Scientist: Let's begin with the target, a bacterial protein containing a STAS/SEC14 domain; the chain here may be one domain of something longer. Target sequence: MEPVRFEKHKGRDILIVDVASGKDQAEGIAILERGEQVIKAQAPKSVLLVTNVGELRYDVNGVEAMKNYSNAITPYVRASTVLGVGGIKRVILRTITRLTGRNIMPFDDMERAKDWLAAQP
The binder is a nanobody, numbered sequentially along the chain shown. Starting sequence: QVQLQESGGGLVQPGGSLRLSCTASESISSIFRVGWYRQISGKERELVARIIIELGITDYSDSVKGRFTITRDNTKNTVYLQMNSLKRGDTAVYYCNANRIRPLSSKDIWGQGTQVTVSS

Co-folded model of the target and the binder:
């Protein structure tokens, strides 16, 4: 399955950026960057987004990649969710969202994330 | 616009120590990451150490691990590079750089550089 893809869910187009499908940190960062480019091609404030960061390591490169992603996509995103943020990763996510001014809803489950996005106005 | 000022370079004997300072012209609360890079004569600029300001997450090049330590002092808007056990191969111009939290651009900000010379 493509790591960056649109899925139709309850009549809405939802973009999935599945960083966890990467085999290592470098692939994970490349998937995030590819997701960024796809999102930037969309209309402003149009994207319903799931980002799955489950396998991304939170070293300097990973944390900076997430910050750059968050900043770059903000003008294009209508609503955003994140998967794979447990333990220490949740603290890091909270810091990045506070510093970049984004509101990202964490979920443990893809279907719940998609359901929440489909219900957004 | 944030500007970076390096200081603390100089001449030191092998085995000696120096502490470099990188002071930001504004509060470092607007800065996401600070790094130290160096340019050894005849070589490309290379990473030495980096710190994520808010999180304190650091990394180091293999050539300096265990000898160099990057730290921050938010009250002085300053990041330090403590360089211990210096070797002749550490002779270089050392540059501080930073990446801001909020610009839409990922462009780094660079200091002017400070010379470190390790010589007996």
């Amino acid at each position: 399955m493509e790591p960056v893809r649109f899925e139709k869910h309850k009549g809405r187009d939802i973009l999935i950026v599945d960083v966890a499908s990467g085999k290592d940190q470098a692939e994970g960062i490349a998937i995030l960057e590819r997701g960024e480019q796809v999102i930037k091609a969309q209309a402003p404030k149009s994207v319903l987004l799931v980002t799955n960061v489950g396998e991304l390591r939170y070293d300097v490169n990973g944390v900076e990649a997430m910050k750059n992603y968050s900043n770059a996509i903000t003008p294009y995103v209508r609503a955003s969710t994140v998967l794979g943020v447990g333990g220490i990763k949740r603290v890091i996510l909270r810091t990045i969202t506070r510093l970049t001014g984004r509101n990202i809803m964490p979920f443990d489950d893809m279907e719940r994330a998609k359901d929440w996005l489909a219900a957004q106005p | 616009q944030v500007q970076l000022q390096e200081s603390g370079g100089g001449l030191v004997q092998p085995g000696g120590s120096l502490r470099l300072s990188c002071t930001a012209s504004e509060s470092i609360s607007s800065i996401f990451r600070v790094g130290w890079y160096r340019q050894i004569s005849g070589k490309e600029r290379e990473l030495v150490a980096r710190i994520i300001i808010e999180l304190g997450i650091t990394d180091y090049s293999d050539s300096v691990k265990g000898r160099f330590t990057i730290t921050r002092d938010n009250t002085k808007n300053t990041v330090y590079l403590q360089m211990n056990s210096l070797k002749r191969g550490d002779t270089a111009v050392y540059y501080c750089n930073a990446n801001r939290i909020r610009p839409l651009s990922s462009k780094d900000i660079w200091g002017q550089g400070t010379q470190v010379t390790v010589s007996s």
Where does it sit?

Colleague: On two helical stretches of the target, V60 to N71 and V91 to T100, plus loop residues Y58, D59 and G101. Greasy V60, V63, V91, I92 and L99 lie among charged E64, K67 and R98. The binder's F32, I52 and L55 cover greasy surface, while its R33 and E54 pair with target E64 and R98. Every structure and verdict we discuss is computed from a modelled interface; nothing has been measured.

Scientist: First round: R50->M and D59->K. Binder R50 packs on target V60 and hydrogen-bonds to N61; binder D59 also packs on V60. What happens?

Colleague: The pair is strongly disfavored by the calculation, so the starting design remains the current lead. The model finds no trustworthy placement, so there are no new contacts to read. M50 gives up a charge and K59 reverses one, which may be part of the problem.

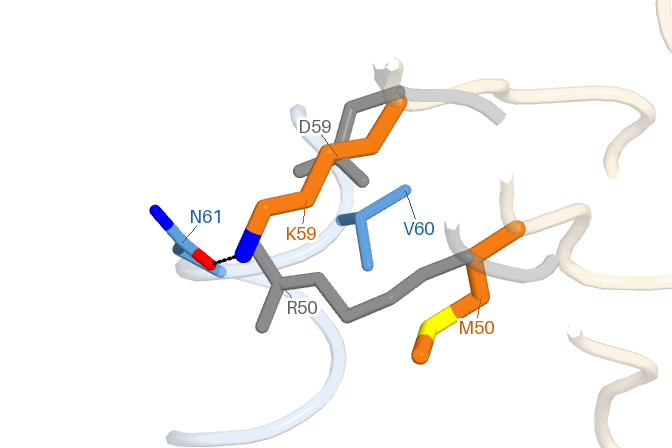
Close-up of R50->M and D59->K, old side chains gray, new ones orange, and target residues V60 and N61 blue. Throughout, dashed lines are the polar contacts of just the one model drawn; some don't hold up in repeat predictions, and the text doesn't count them.

Scientist: Next, L55->V with I101->V. L55 packs on target I92 and T95; I101 packs on L99, and its backbone hydrogen-bonds to N71.

Colleague: Predicted binding is weaker, and the lead stays. V55 keeps I92 but loses T95. V101 holds L99 and adds K67, without the backbone bond to N71. E54 also loses L99. The contacts don't show which edit matters more.

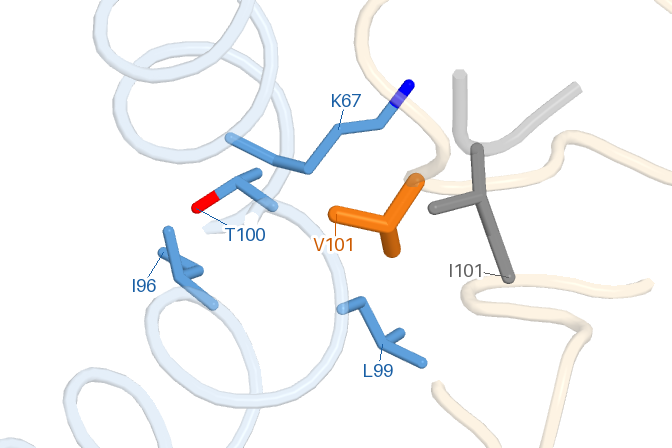
Close-up of I101->V, with target residues K67, I96, L99 and T100.

Scientist: And I101->V again, now with I57->L? I57 only grazes target Y58, D59, V60, V63 and I92.

Colleague: The calculation sees no real difference, so the lead is unchanged. L57 packs properly on target D59, V60 and V63, and L55 gains V63. V101 keeps L99 but again lacks the bond to N71. Gains and losses may simply cancel.

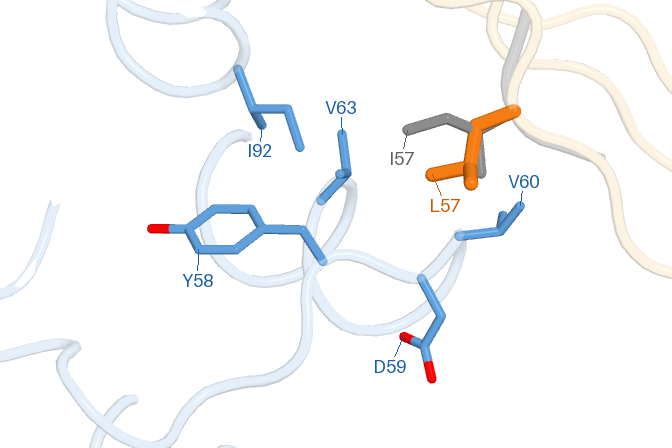
Close-up of I57->L, with target residues Y58, D59, V60, V63 and I92.

Scientist: Now F32->L and L55->I. F32 packs on target V63, E64, K67 and L99, and L55 on I92 and T95.

Colleague: This underperforms in silico by a wide margin and is dropped. L32 reaches only V63 and K67. I55 shifts to I88, V91 and I92, and the backbone bonds from R100 to K67 and from I101 to N71 vanish. Losing the broad aromatic ring probably leaves greasy surface less well covered, though the round doesn't separate the two edits.

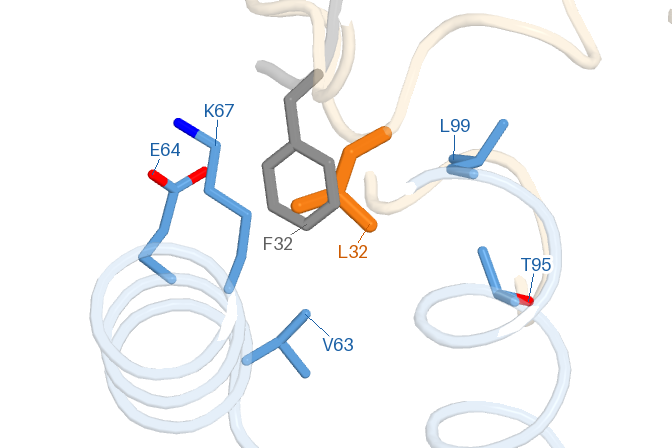
Close-up of F32->L, with target residues V63, E64, K67, T95 and L99.

Scientist: Three edits next: S30->N, L104->G and S106->Q. None of the old residues has a steady target contact. Does changing them matter?

Colleague: Yes, the trio outperforms the current lead in silico and replaces it. G104's backbone hydrogen-bonds to target N71, Q106 hydrogen-bonds to K67 and N68, and N30 comes only loosely near L99. P103 now packs on T100, although the backbone bonds from R100 and I101 are lost. Q106's longer polar side chain plausibly helps, but the credit is shared.

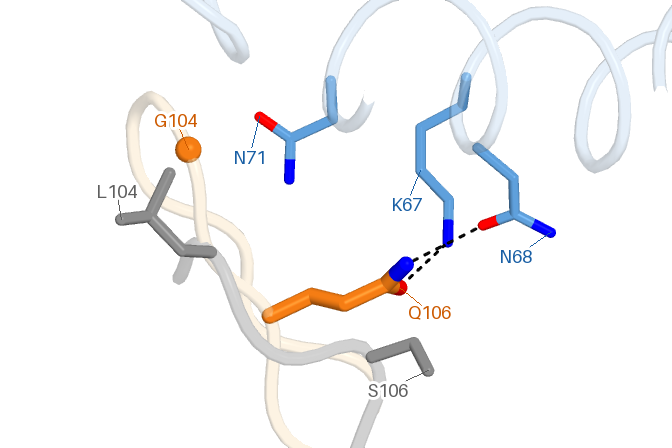
Close-up of S106->Q and L104->G, the old binder laid onto the new pose, with target residues K67, N68 and N71.

Scientist: From that lead, R33->S, E54->R and N99->D. R33 forms a salt bridge with target E64, E54 packs on T95 and pairs with R98, and N99 hydrogen-bonds to K67.

Colleague: The set is predicted to impair binding, so the lead holds. S33 keeps only a hydrogen bond to E64. D99 pairs with K67 but sits near the like-charged E64, and R54 packs on L99 while facing R98. Putting positive beside positive at R98 is a likely cost, not an isolated one.

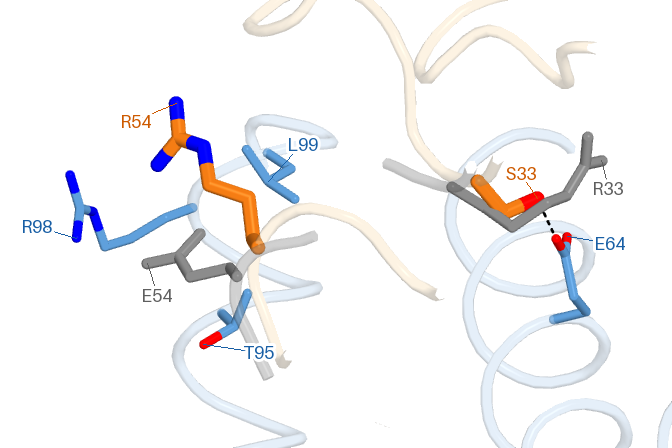
Close-up of E54->R and R33->S, with target residues E64, T95, R98 and L99.

Scientist: What about L55->V and I57->L together? L55 now packs on target V91 and I92, and I57 on V60.

Colleague: Predicted binding is stronger, and both edits are carried forward. V55 keeps V91 and I92, while L57 covers Y58, D59 and V60. F32 also picks up T95. The wider greasy contact from L57 may contribute, but the edits arrive as a pair.

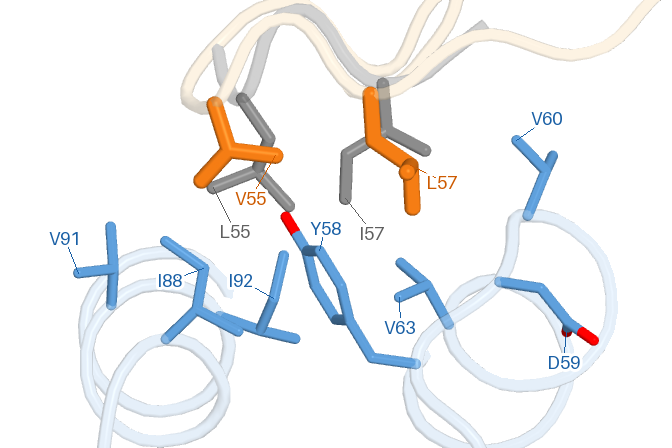
Close-up of L55->V and I57->L, with target residues Y58, D59, V60, V63, I88, V91 and I92.

Scientist: Then E54->D, with V55->L restoring the earlier leucine. E54 still touches target T95 and R98; V55 touches V91 and I92.

Colleague: The result is level with the current lead, which therefore stays. D54 preserves the salt bridge to R98 and the packing on T95, and adds a hydrogen bond to T95. L55 extends to Y58 and V63. Keeping the acid's charge probably explains why the shorter side chain is tolerated.

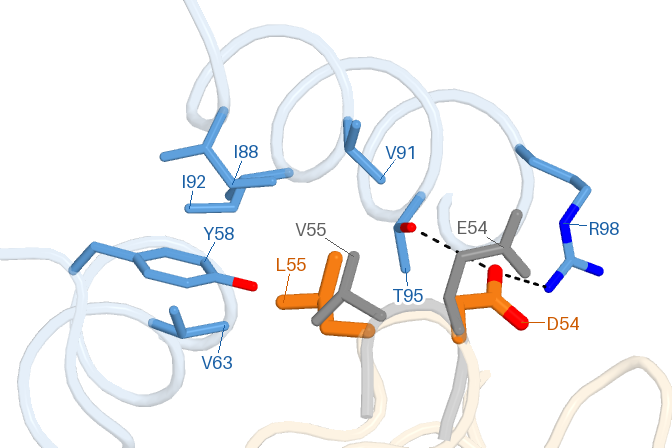
Close-up of V55->L and E54->D, with target residues Y58, V63, I88, V91, I92, T95 and R98.

Scientist: N99->S and I101->F? N99 hydrogen-bonds to target K67, and I101 packs on K67 and L99.

Colleague: The calculation disfavors them heavily, and they go no further. S99 keeps its bond to K67, and F101 adds packing on N71 and T100. Yet P103 loses T100 and Q106 loses its bond to K67. The bulkier ring may be disturbing its neighbors, so more contacts at one residue need not mean a better interface.

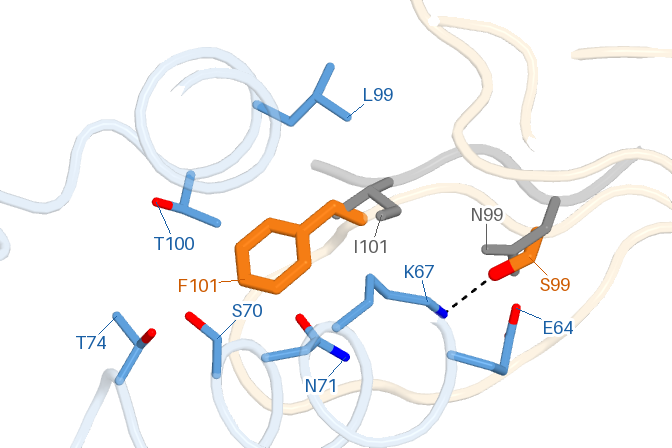
Close-up of I101->F and N99->S, with target residues E64, K67, S70, N71, T74, L99 and T100.

Scientist: Try F32->I, D59->L and Q106->Y. F32 covers target V63, E64, K67, T95 and L99, binder D59 packs on V60, and Q106 bonds to K67 and N68.

Colleague: Predicted binding is far weaker, and the lead survives. No dependable pose emerges, so the new contacts are unknown. I32 is greasy but not aromatic, as L32 was, which suggests that grease alone doesn't replace the ring. The other two edits may share the blame.

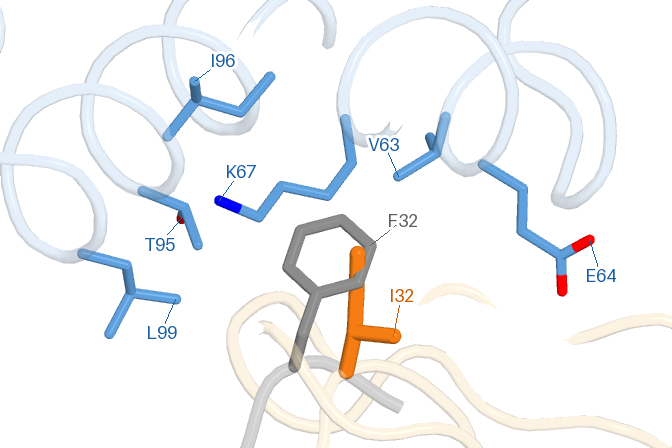
Close-up of F32->I, with target residues V63, E64, K67, T95, I96 and L99.

Scientist: S29->T, D59->S and G104->N come next. The backbones of S29 and G104 hydrogen-bond to target R98 and N71, and binder D59 packs on V60.

Colleague: That combination is predicted to impair binding severely, so it is set aside. S59 still packs on V60, but T29 and N104 have no steady contact. F32 loses L99, P103 loses T100 and Q106 loses K67. A side chain at 104 may hinder the contact glycine allows, though three edits are mixed here.

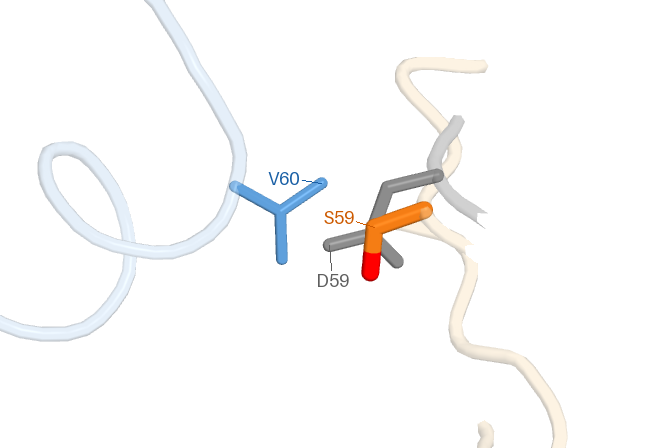
Close-up of D59->S, with target residue V60.

Scientist: Now E54->D again, this time with I101->V. E54 has target T95 and R98; I101 has K67 and L99.

Colleague: This pair is favored by the calculation and becomes the current lead. D54 keeps the salt bridge to R98 and the packing on T95, adding a hydrogen bond to T95. V101 retains K67 and L99, and F32 gains I92. The smaller side chains seem to fit without giving up charge or grease, but neither edit is tested alone.

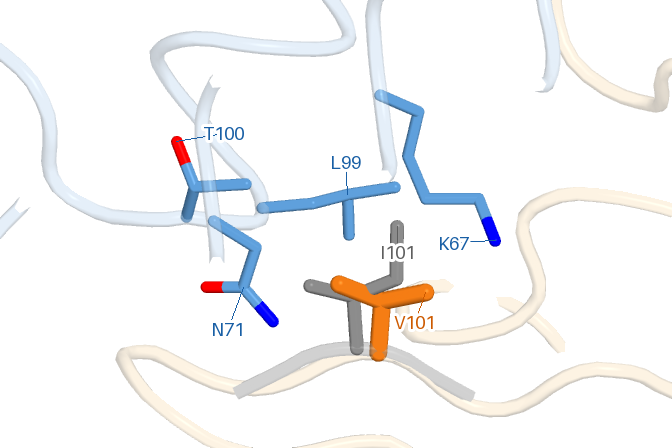
Close-up of I101->V, with target residues K67, N71, L99 and T100.

Scientist: S29->G, I52->Y and D59->A? The S29 backbone bonds to target R98, I52 packs on V60 and V63, and binder D59 packs on V60.

Colleague: They underperform badly in silico, leaving the lead in place. G29 keeps its backbone bond, and Y52 even adds packing and a hydrogen bond to E64. But A59 only skims V60, and R50 loses both V60 and N61. The larger tyrosine may be crowding that corner.

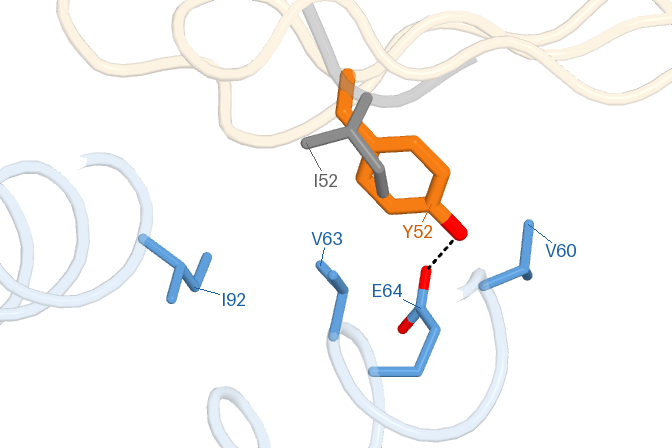
Close-up of I52->Y, with target residues V60, V63, E64 and I92.

Scientist: S29->D with L57->R. L57 packs on target Y58, D59 and V60, and S29 has its backbone bond to R98.

Colleague: Predicted binding drops sharply, and the lead is kept. The pose is too uncertain to give contacts. Arginine in place of a greasy leucine plausibly suits this spot poorly, but D29 could also be at fault.

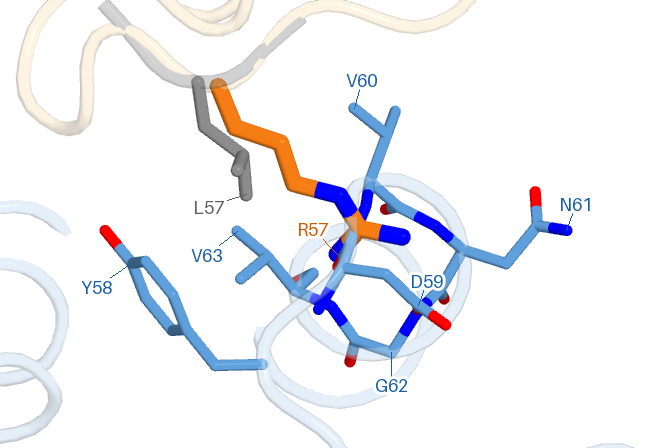
Close-up of L57->R, the variant laid onto the earlier design's pose, with target residues Y58, D59, V60, N61, G62 and V63.

Scientist: D59->M and P103->S? Binder D59 packs on target V60, P103 on T100.

Colleague: Strongly disfavored by the calculation, so neither is kept. Again there is no reliable pose. M59 removes the acid, as every replacement tried there does, and that may matter; the contacts can't confirm it.

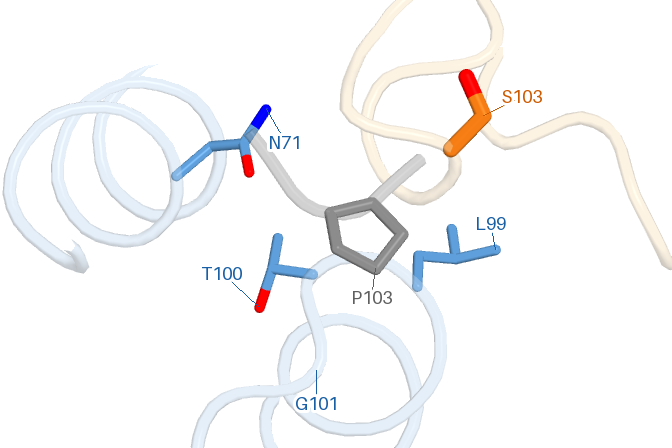
Close-up of P103->S, the variant laid onto the earlier design's pose, with target residues N71, L99, T100 and G101.

Scientist: N99->L and R102->T. N99 hydrogen-bonds to target K67, while R102 lies only loosely near N71 and L99.

Colleague: The pair is predicted to impair binding greatly, and the lead stands. The new leucine merely brushes E64 and K67, and T102 is as loosely placed as R102 was. F32 loses I92 and T95, and Q106 loses N68. Greasy leucine can't replace the polar bond to K67, a likely part of the cost.

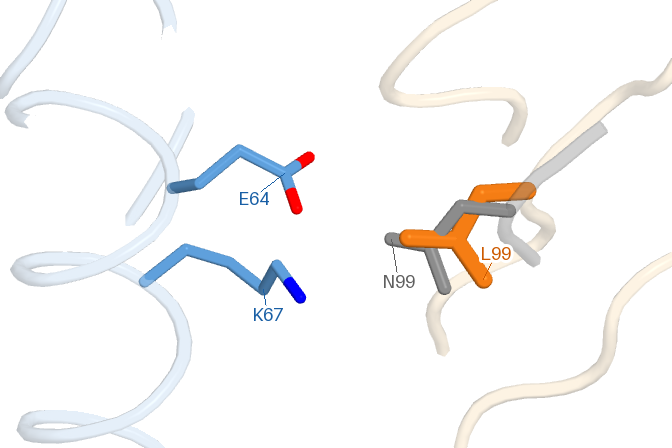
Close-up of N99->L, with target residues E64 and K67.

Scientist: What of F32->D, with D54->E reverting the acid? F32 packs on target V63, E64, K67, I92, T95 and L99; D54 holds T95 and R98.

Colleague: Predicted binding is much weaker, so the lead is retained. D32 forms a salt bridge with K67 but covers little else. E54 turns from R98 to K67, and N99 loses K67. One new charge pair probably doesn't repay the lost aromatic cover.

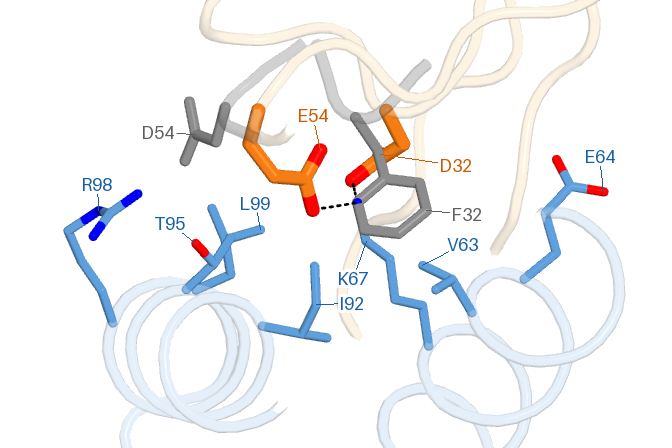
Close-up of F32->D and D54->E, with target residues V63, E64, K67, I92, T95, R98 and L99.

Scientist: And D59->L with P103->H? The old contacts are target V60 and T100.

Colleague: It falls far behind in silico, and the lead doesn't change. With no credible pose, the contacts offer no explanation. L59 loses the acid again, but H103 may matter just as much.

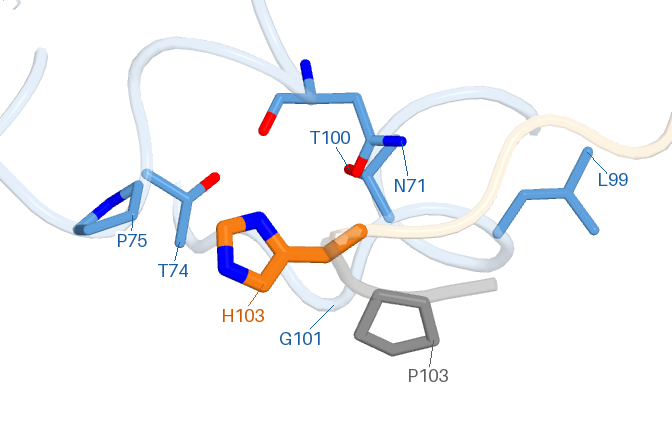
Close-up of P103->H, the variant laid onto the earlier design's pose, with target residues N71, T74, P75, L99, T100 and G101.

Scientist: So which design finishes as the overall best?

Colleague: The one from the second E54->D and I101->V round, whose predicted binding is far stronger than the start's. It also carries S30->N, L55->V, I57->L, L104->G and S106->Q. Final sequence: QVQLQESGGGLVQPGGSLRLSCTASESISNIFRVGWYRQISGKERELVARIIIDVGLTDYSDSVKGRFTITRDNTKNTVYLQMNSLKRGDTAVYYCNANRVRPGSQKDIWGQGTQVTVSS

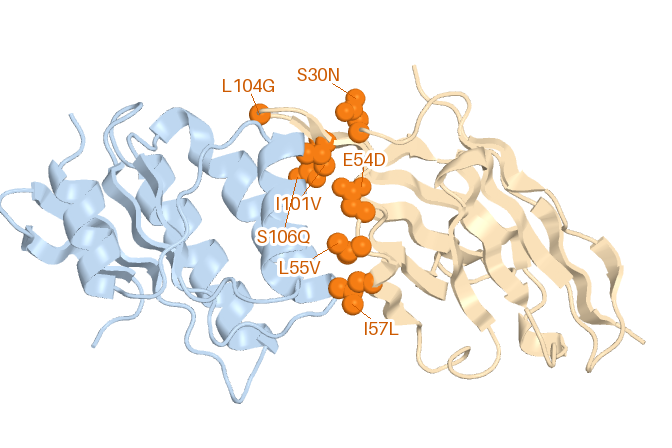
The whole final complex, target pale blue and binder pale orange, with side chains that differ from the start as orange spheres.

Scientist: What does this target want from a binder?

Colleague: The predictions favor an aromatic F32 over V63, I92 and L99; leucine, isoleucine and aspartate there all came in losing sets. They favor compact greasy side chains at 52, 55, 57 and 101, with valine or leucine workable at 55, and isoleucine or valine at 101, depending on the companions. Position 54 wants an acid facing R98, not arginine. R33 and R50 are best kept for E64 and N61, and N99 for K67, though serine at 99 kept that bond and still lost alongside F101. G104 and Q106 suit the polar edge at K67, N68 and N71. Keep D59 and P103 too: every set replacing them fared far worse, but always with other edits, so their own share is unresolved. Avoid bulk at 52 and 101, charge at 32 and 57, and judging an edit by its contact count alone.